Shaping a minibinder for a CPSF A subunit domain protein

The target is a protein from the Terrabacteria group, annotated as containing a cleavage/polyadenylation specificity factor (CPSF) A subunit C-terminal domain. The site spans helices and loops, with a patch of leucines and phenylalanines beside several charged side chains. All structures and outcomes here are computed predictions, with nothing measured at the bench.

The target sequence: MVATGPKSSKTATNEYRISIEGNPYPHALALINPAGDNLNIKRHGFTGPLGQLLSLKYTVYDDANEKLFTVVDGGFSNMPRVALIIEHKEVAVFDYGLNRLEMKCVTNIPNYTIKGNFLFGDYDIFSQREVKLSSVVVLQCDKQSCFSIQVLDKAELAAAIGIPTAIALLRARIEEHLE

The 69-residue starting binder: MTYEEQFDQAMEMFEKYGPKDPELLAEQLAAVFKDINTDPDAPEKLLKIFKKYFPEKPAKVLVDFIYGN

Folding the sequences together gives this model.
């Protein structure tokens, strides 16, 4: 039992955790709900040696087993690309290394605002109406990428969790490239 | 088309035409990917590799998927 065990129900009700293990193939994404069952994730992708080079797709389901969002974790060792899809719309696209002459991250997220250094630090996500949807904190985990997502607006749960999930996958790809 | 639709299309093409043992294809792709950000001929090299296994139209679709076009 951890030190916060007796009070975990409030935190667990609105908290999700992202865990990405650092094995380049296959990647292991988990979305942990401490108060209940972890979210179901279906992973699609290439197996064997192609899986280290080509894209993966994660479909994330809510606790009613309905599709919550999809993340396509694509690109290649020098050109990471992660896209978030909600209800057939590309809600966010993160391109790292799109410019052949230099590496940079190009972000296309027209209906949301990210406040903070999402590549290296903590950050918050806001809607177009400036409602804070979630607050994301980097966790200390063994040799893996871990994040805590505090959900503040459940009306946009897919974006509140999906945008941090896409960012976490992007950060893991960047870390792989730097090795 | 969304990146998810491009992914699904690429998976479908590999399922229909892709090599049963993809180890050689992966080796050939990895050789091009090493310099993919700096080699202006990389798209043509990838197309030539994919055309060994796929019809021309699917091969072009796979190159477009790699570049996110």
């Amino acid at each position: 039992m951890v030190a916060t065990g007796p009070k975990s129900s409030k935190t667990a009700t609105n908290e999700y955790r992202i865990s990405i293990e650092g094995n380049p193939y296959p990647h292991a994404l988990a979305l942990i709900n401490p108060a209940g069952d972890n979210l179901n994730i279906k992973r699609h992708g290439f197996t064997g040696p192609l899986g280290q080079l080509l894209s993966l797709k994660y479909t994330v389901y809510d606790d009613a087993n309905e599709k919550l969002f999809t993340v396509v974790d694509g690109g290649f060792s020098n050109m990471p690309r992660v896209a978030l899809i909600i209800e057939h719309k590309e809600v966010a696209v993160f391109d790292y290394g799109l410019n052949r002459l230099e590496m940079k991250c190009v972000t296309n997220i027209p209906n949301y605002t990210i406040k903070g250094n999402f590549l290296f630090g903590d950050y918050d996500i806001f809607s177009q109406r400036e409602v804070k949807l979630s607050s994301v904190v980097v966790l200390q985990c063994d040799k893996q990428s871990c994040f805590s997502i505090q959900v503040l607006d459940k009306a946009e749960l897919a974006a509140a969790i999906g945008i941090p999930t896409a960012i976490a996958l992007l950060r893991a790809r960047i870390e792989e490239h730097l090795e | 088309m969304t990146y998810e639709e491009q992914f699904d299309q690429a998976m479908e093409m590999f399922e229909k035409y892709g090599p049963k043992d993809p180890e050689l294809l992966a080796e050939q792709l990895a050789a091009v990917f090493k310099d993919i950000n700096t080699d202006p001929d990389a798209p043509e090299k990838l197309l030539k590799i994919f055309k060994k296994y796929f019809p021309e139209k699917p091969a072009k679709v796979l190159v477009d998927f790699i570049y996110g076009n």

Each mutant is built on the best design so far and compared with it.

Would T2S+L29V help or hurt? Binder Thr2 rests against target Glu90, while Leu29, in the binder's second helix, grazes target Leu50 and Leu53. The prediction is that it hurts. Val29 settles against target Leu53, but Ser2 hardly reaches Glu90, and binder Asn37 loses its packing against target Asn78. The losses may outweigh the gain, and the starting design stays.

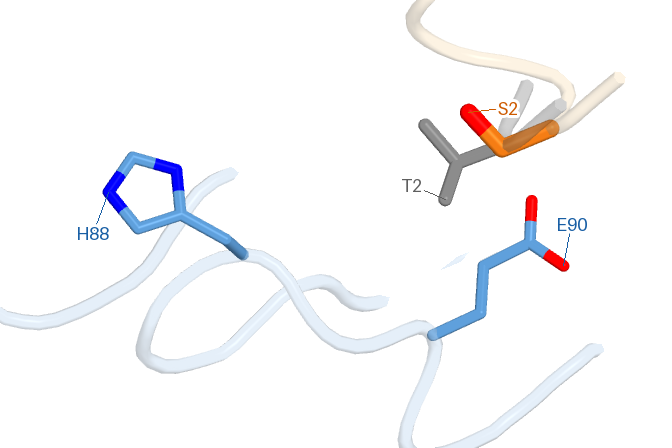
T2S near target His88 and Glu90, with the old side chain gray, the new one orange and target residues blue. Throughout, dashed lines are the polar contacts of just the one model drawn; the text goes by what most predictions agree on, which may be fewer bonds.

Glu4, in the binder's first helix, forms a salt bridge with target Lys57 and lies against Thr70, Val72 and Ile85; binder Lys34 skims target Asn78. How does E4V+K34E compare with the start? It is predicted to bind worse and is dropped. Glu34 still skims Asn78, while Val4 loses Thr70 and the salt bridge. The missing charge is a plausible cause, though either swap could contribute.

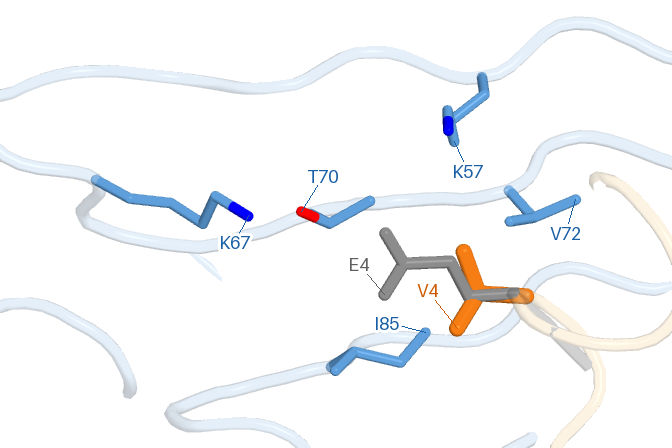
E4V among target Lys57, Thr70, Val72 and Ile85.

Phe33, in the binder's second helix, sits against target Leu53, Leu54 and Phe76. Does F33Y tighten or loosen binding? It tightens it, going by the prediction, and is carried forward. Tyr33 gives up Leu54 but keeps the other two and hydrogen-bonds to the Leu53 backbone. Binder Ile36 also gains target Phe76, and binder Ile66 gains target Leu54. The hydroxyl probably supplies a polar anchor while the ring still covers the greasy patch.

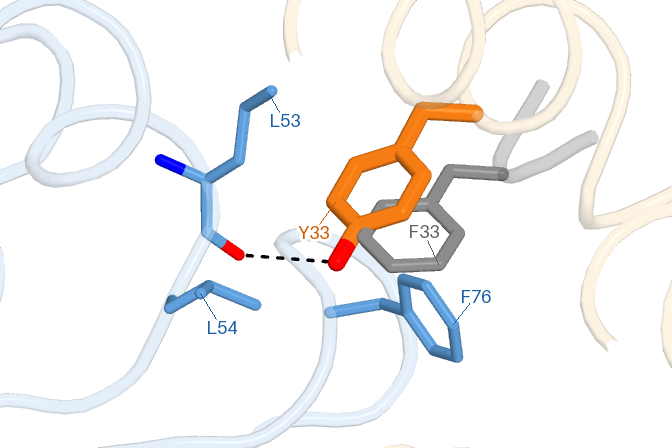
F33Y beside target Leu53, Leu54 and Phe76.

Would A10Q+A30L be worth ordering? Binder Ala10 brushes target Phe46, and binder Ala30 nestles against target Leu53. No: predicted binding drops sharply. The mutant cannot be placed reliably on the target, so its contacts are unknown. Larger side chains may simply not fit where the helices approach this patch.

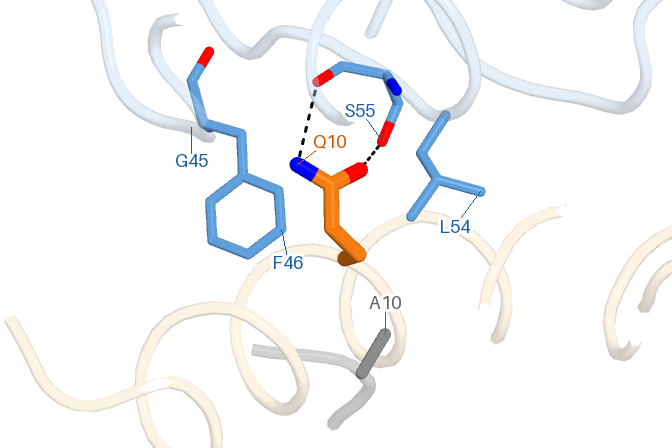
A10Q with target Gly45, Phe46, Leu54 and Ser55.

How does E4Y+M11E alter recognition, given that binder Glu4 pairs with target Lys57 and binder Met11 covers target Gly45 and Phe46? Modelled recognition becomes far worse, with no dependable bound structure. Tyrosine cannot make the salt bridge, and glutamate brings charge to a nonpolar contact, so either could be responsible.

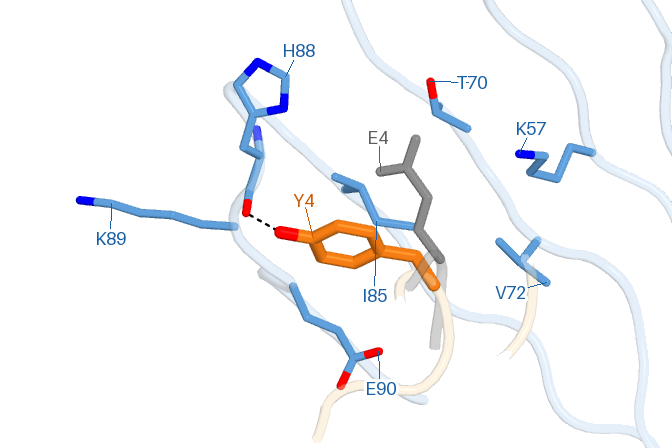
E4Y with target Lys57, Thr70, Val72 and Ile85.

Does E4D+E23M leave binding better or worse? It shortens the acid facing target Lys57 and replaces binder Glu23, which just reaches target Pro49. Predicted binding is worse. Met23 now lies against Pro49, and Asp4 retains the salt bridge and target Ile85 but loses Thr70 and Val72. This suggests that reach matters at position 4 as well as charge.

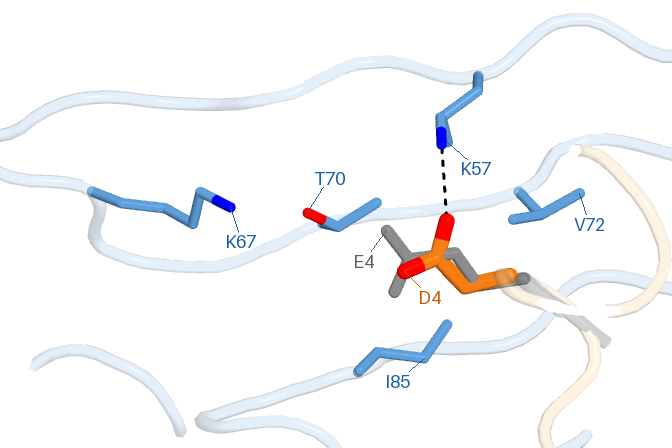
E4D near target Lys57, Thr70, Val72 and Ile85.

Would E4P+Y33M help or hurt, replacing both the binder's partner for target Lys57 and its ring against target Leu53 and Phe76? It is predicted to hurt badly, and no trustworthy arrangement emerges. Proline removes the charge and constrains the backbone, while methionine lacks tyrosine's ring and hydroxyl, so two anchors may go at once.

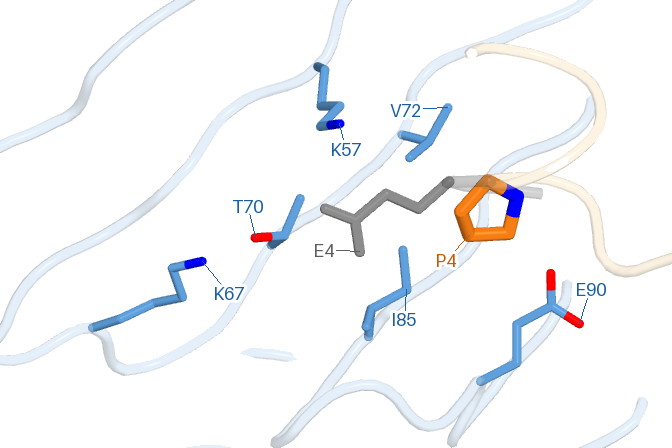
E4P with target Lys57, Thr70, Val72 and Ile85.

Binder Asp8 makes another salt bridge to target Lys57, and Tyr67, in the binder's fourth helix, leans on target Phe76 and Met79. How does D8N+Y67T compare with the best design so far? It is expected to bind far worse. Asn8 offers Lys57 only a hydrogen bond, and Thr67 has no lasting target contact. Weaker charge pairing and lost aromatic packing could both matter.

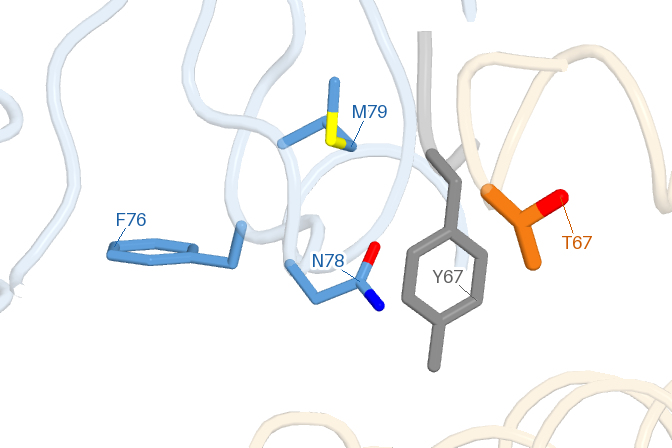
Y67T with target Phe76, Asn78 and Met79.

Does G18E+E56K tighten or loosen binding, when neither the binder's loop residue Gly18 nor its fourth-helix Glu56 steadily touches the target? Binding tightens in the prediction, and both swaps are kept. The new side chains also lack steady contacts. Elsewhere, binder Phe7, Glu23 and Ala26 gain target Phe46, Pro49 and Leu50 respectively, while binder Pro22 leaves Leu50. The effect may be indirect; the contacts do not explain how it arises.

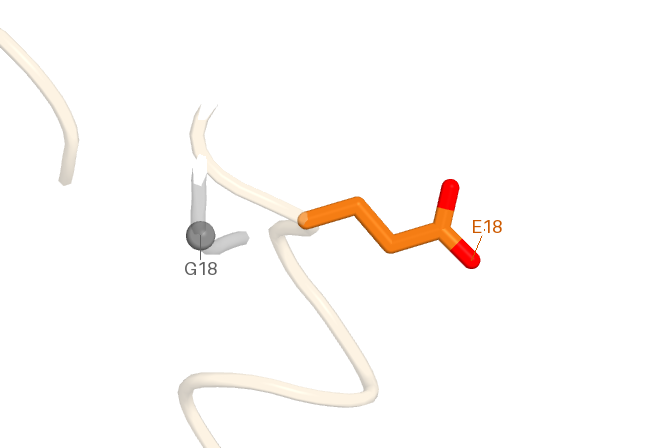
G18E, with the old binder laid onto the new pose and no target residue close enough to draw.

Is F7L+G68N one to order? Binder Phe7 is surrounded by target His44, Phe46, Ser55, Leu56, Lys57 and Val72, while binder Gly68 grazes target Arg81. No: computed binding is far worse. Leu7 loses His44 and Val72, although binder Met11 picks up His44, and binder Phe65 leaves target Phe46 and Ser55. Asn68 still only grazes Arg81. Leucine probably underfills the ring's space, though that swap is not tested alone.

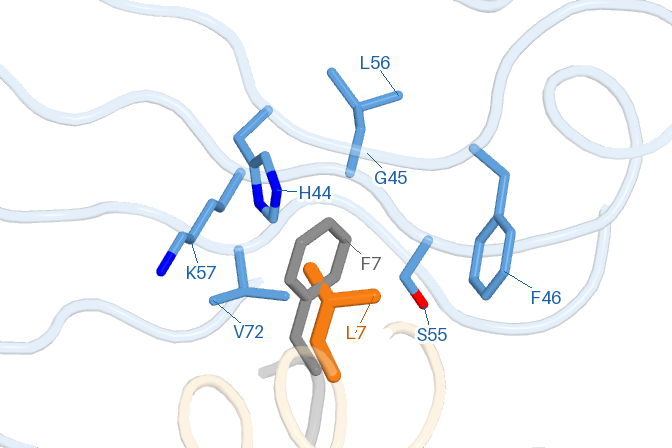
F7L among target His44, Phe46, Ser55, Leu56, Lys57 and Val72.

Binder Tyr3 lies against target Val72, Arg81 and Ala83, hydrogen-bonding to Ser55, the Gly75 backbone and, through its own backbone, Glu90. Binder Pro58 has no regular target contact. How does Y3T+P58E alter recognition? Predicted recognition improves, and both swaps carry forward. Thr3 gives up Ser55 and Gly75, keeps Val72, Ala83 and the backbone bond, and adds hydrogen bonds to Arg81 and Glu90. Binder Thr2 gains target Lys89. A small hydroxyl-bearing residue may suit these charged neighbours, while Glu58, still off the interface, might steady the fourth helix.

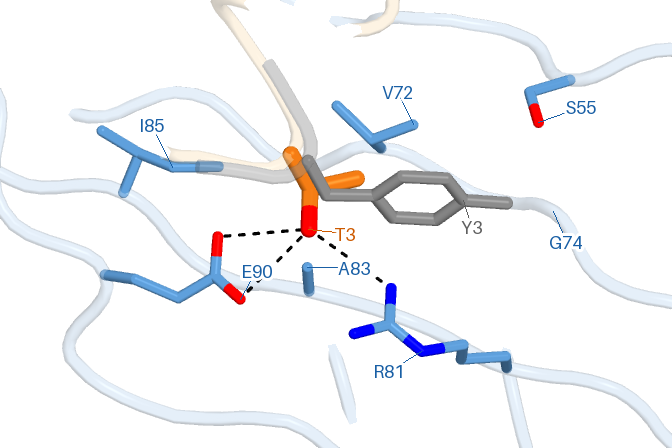
Y3T with target Ser55, Val72, Arg81, Ala83 and Glu90.

Is binding better or worse with T3K+L25I, which replaces that threonine between target Arg81 and Glu90 and the binder leucine touching target Leu50? Neither: predicted binding is about equal, and the swaps are not kept. Lys3 trades threonine's side-chain hydrogen bonds for a salt bridge to Glu90, and Ile25 still meets Leu50. Gains and losses here and elsewhere seem to balance.

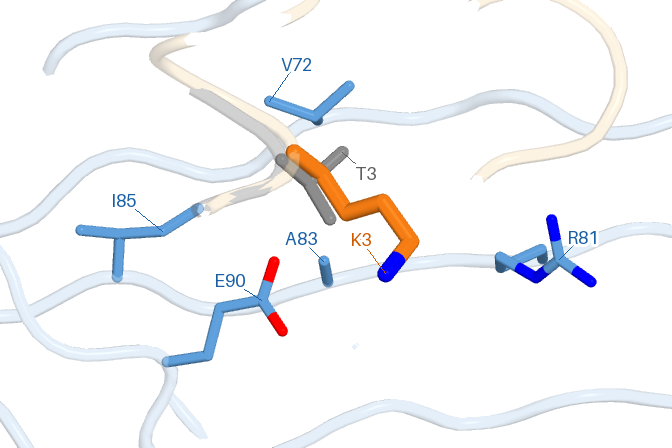
T3K near target Val72, Arg81, Ala83 and Glu90.

Binder Glu4 now forms salt bridges with target Lys57 and Lys67, hydrogen-bonds to Thr70 and touches Ile85. Would E4L alone help or hurt? It hurts predicted binding greatly. Leu4 lies against target Lys57, Val72 and Ile85 but makes none of those polar links, and binder Tyr33 loses its hydrogen bond too. This isolated swap suggests that greasy contact cannot replace glutamate's polar network.

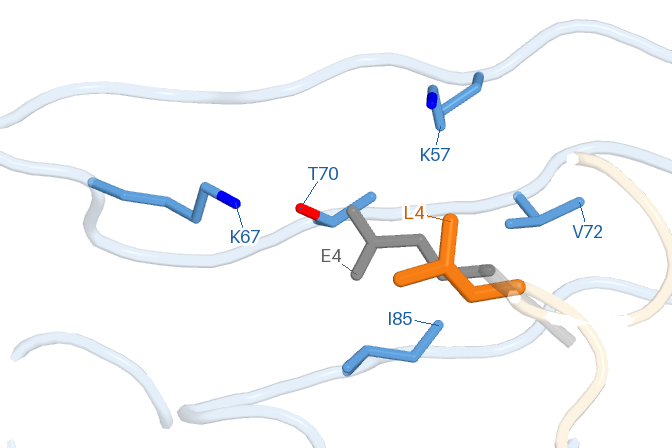
E4L among target Lys57, Lys67, Thr70, Val72 and Ile85.

How does E4G+F7N compare with the best design so far, where binder Glu4 holds both target lysines and binder Phe7 sits by target His44 and Phe46? It is predicted to bind far worse, with no convincing placement. Removing the acid and the ring probably strips the first helix of much of its grip, and glycine may also loosen the helix.

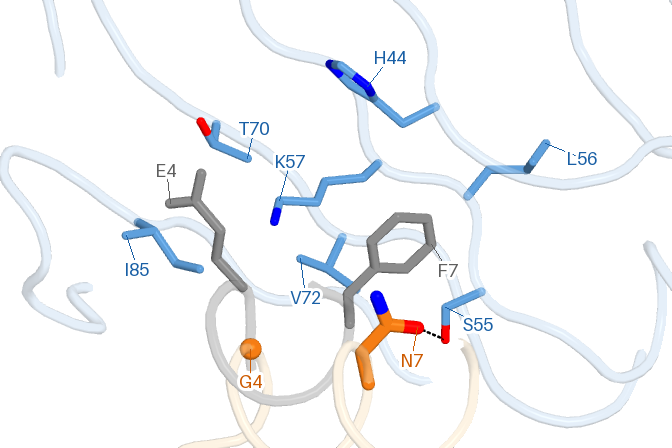
E4G+F7N with target His44, Ser55, Leu56, Lys57 and Thr70.

Does E4L+E23I tighten or loosen binding, replacing the binder glutamates that meet the target's two lysines and its Pro49? It loosens it greatly in the prediction, leaving no reliable complex to inspect. E4L is damaging alone, and Ile23 evidently offers no rescue.

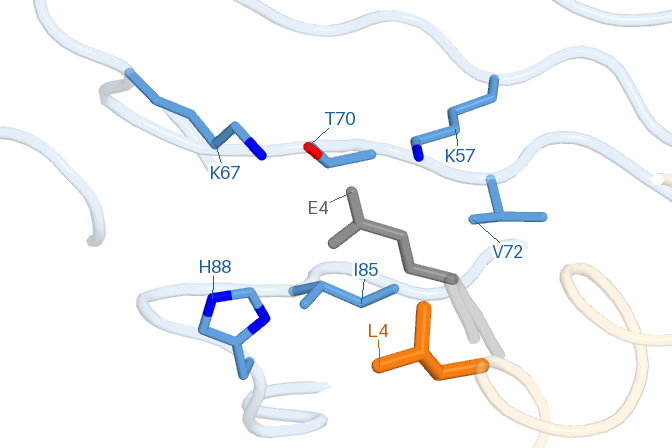
E4L with target Lys57, Lys67, Thr70, Ile85 and His88.

The best design overall carries Y3T+G18E+F33Y+E56K+P58E. It is predicted to bind far better than the start, with a confidently modelled interface.

Its sequence: MTTEEQFDQAMEMFEKYEPKDPELLAEQLAAVYKDINTDPDAPEKLLKIFKKYFPKKEAKVLVDFIYGN

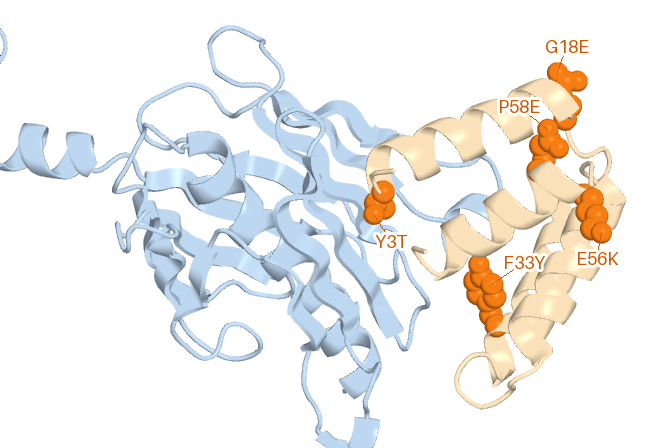
The final complex, with the target pale blue, the binder pale orange and side chains that differ from the start as orange spheres.

On the binder's first helix, the predictions favor glutamate at position 4, reaching target Lys57, Lys67 and Thr70, backed by an acid at 8. Position 3 suits a polar partner for target Glu90, with threonine and lysine both appearing workable. Binder Phe7, Met11 and Phe14 provide nonpolar cover around target Phe46.

On the second helix, they favor tyrosine at 33, bonding to the target's Leu53 backbone while joining binder Ile36, Ile66 and Tyr67 around target Phe76. The clearest thing to avoid is replacing binder Glu4. Paired swaps also argue, less directly, against losing the rings at binder positions 7, 33 and 67, neutralising 8, adding charge at 11, or enlarging the alanines at 10 and 30.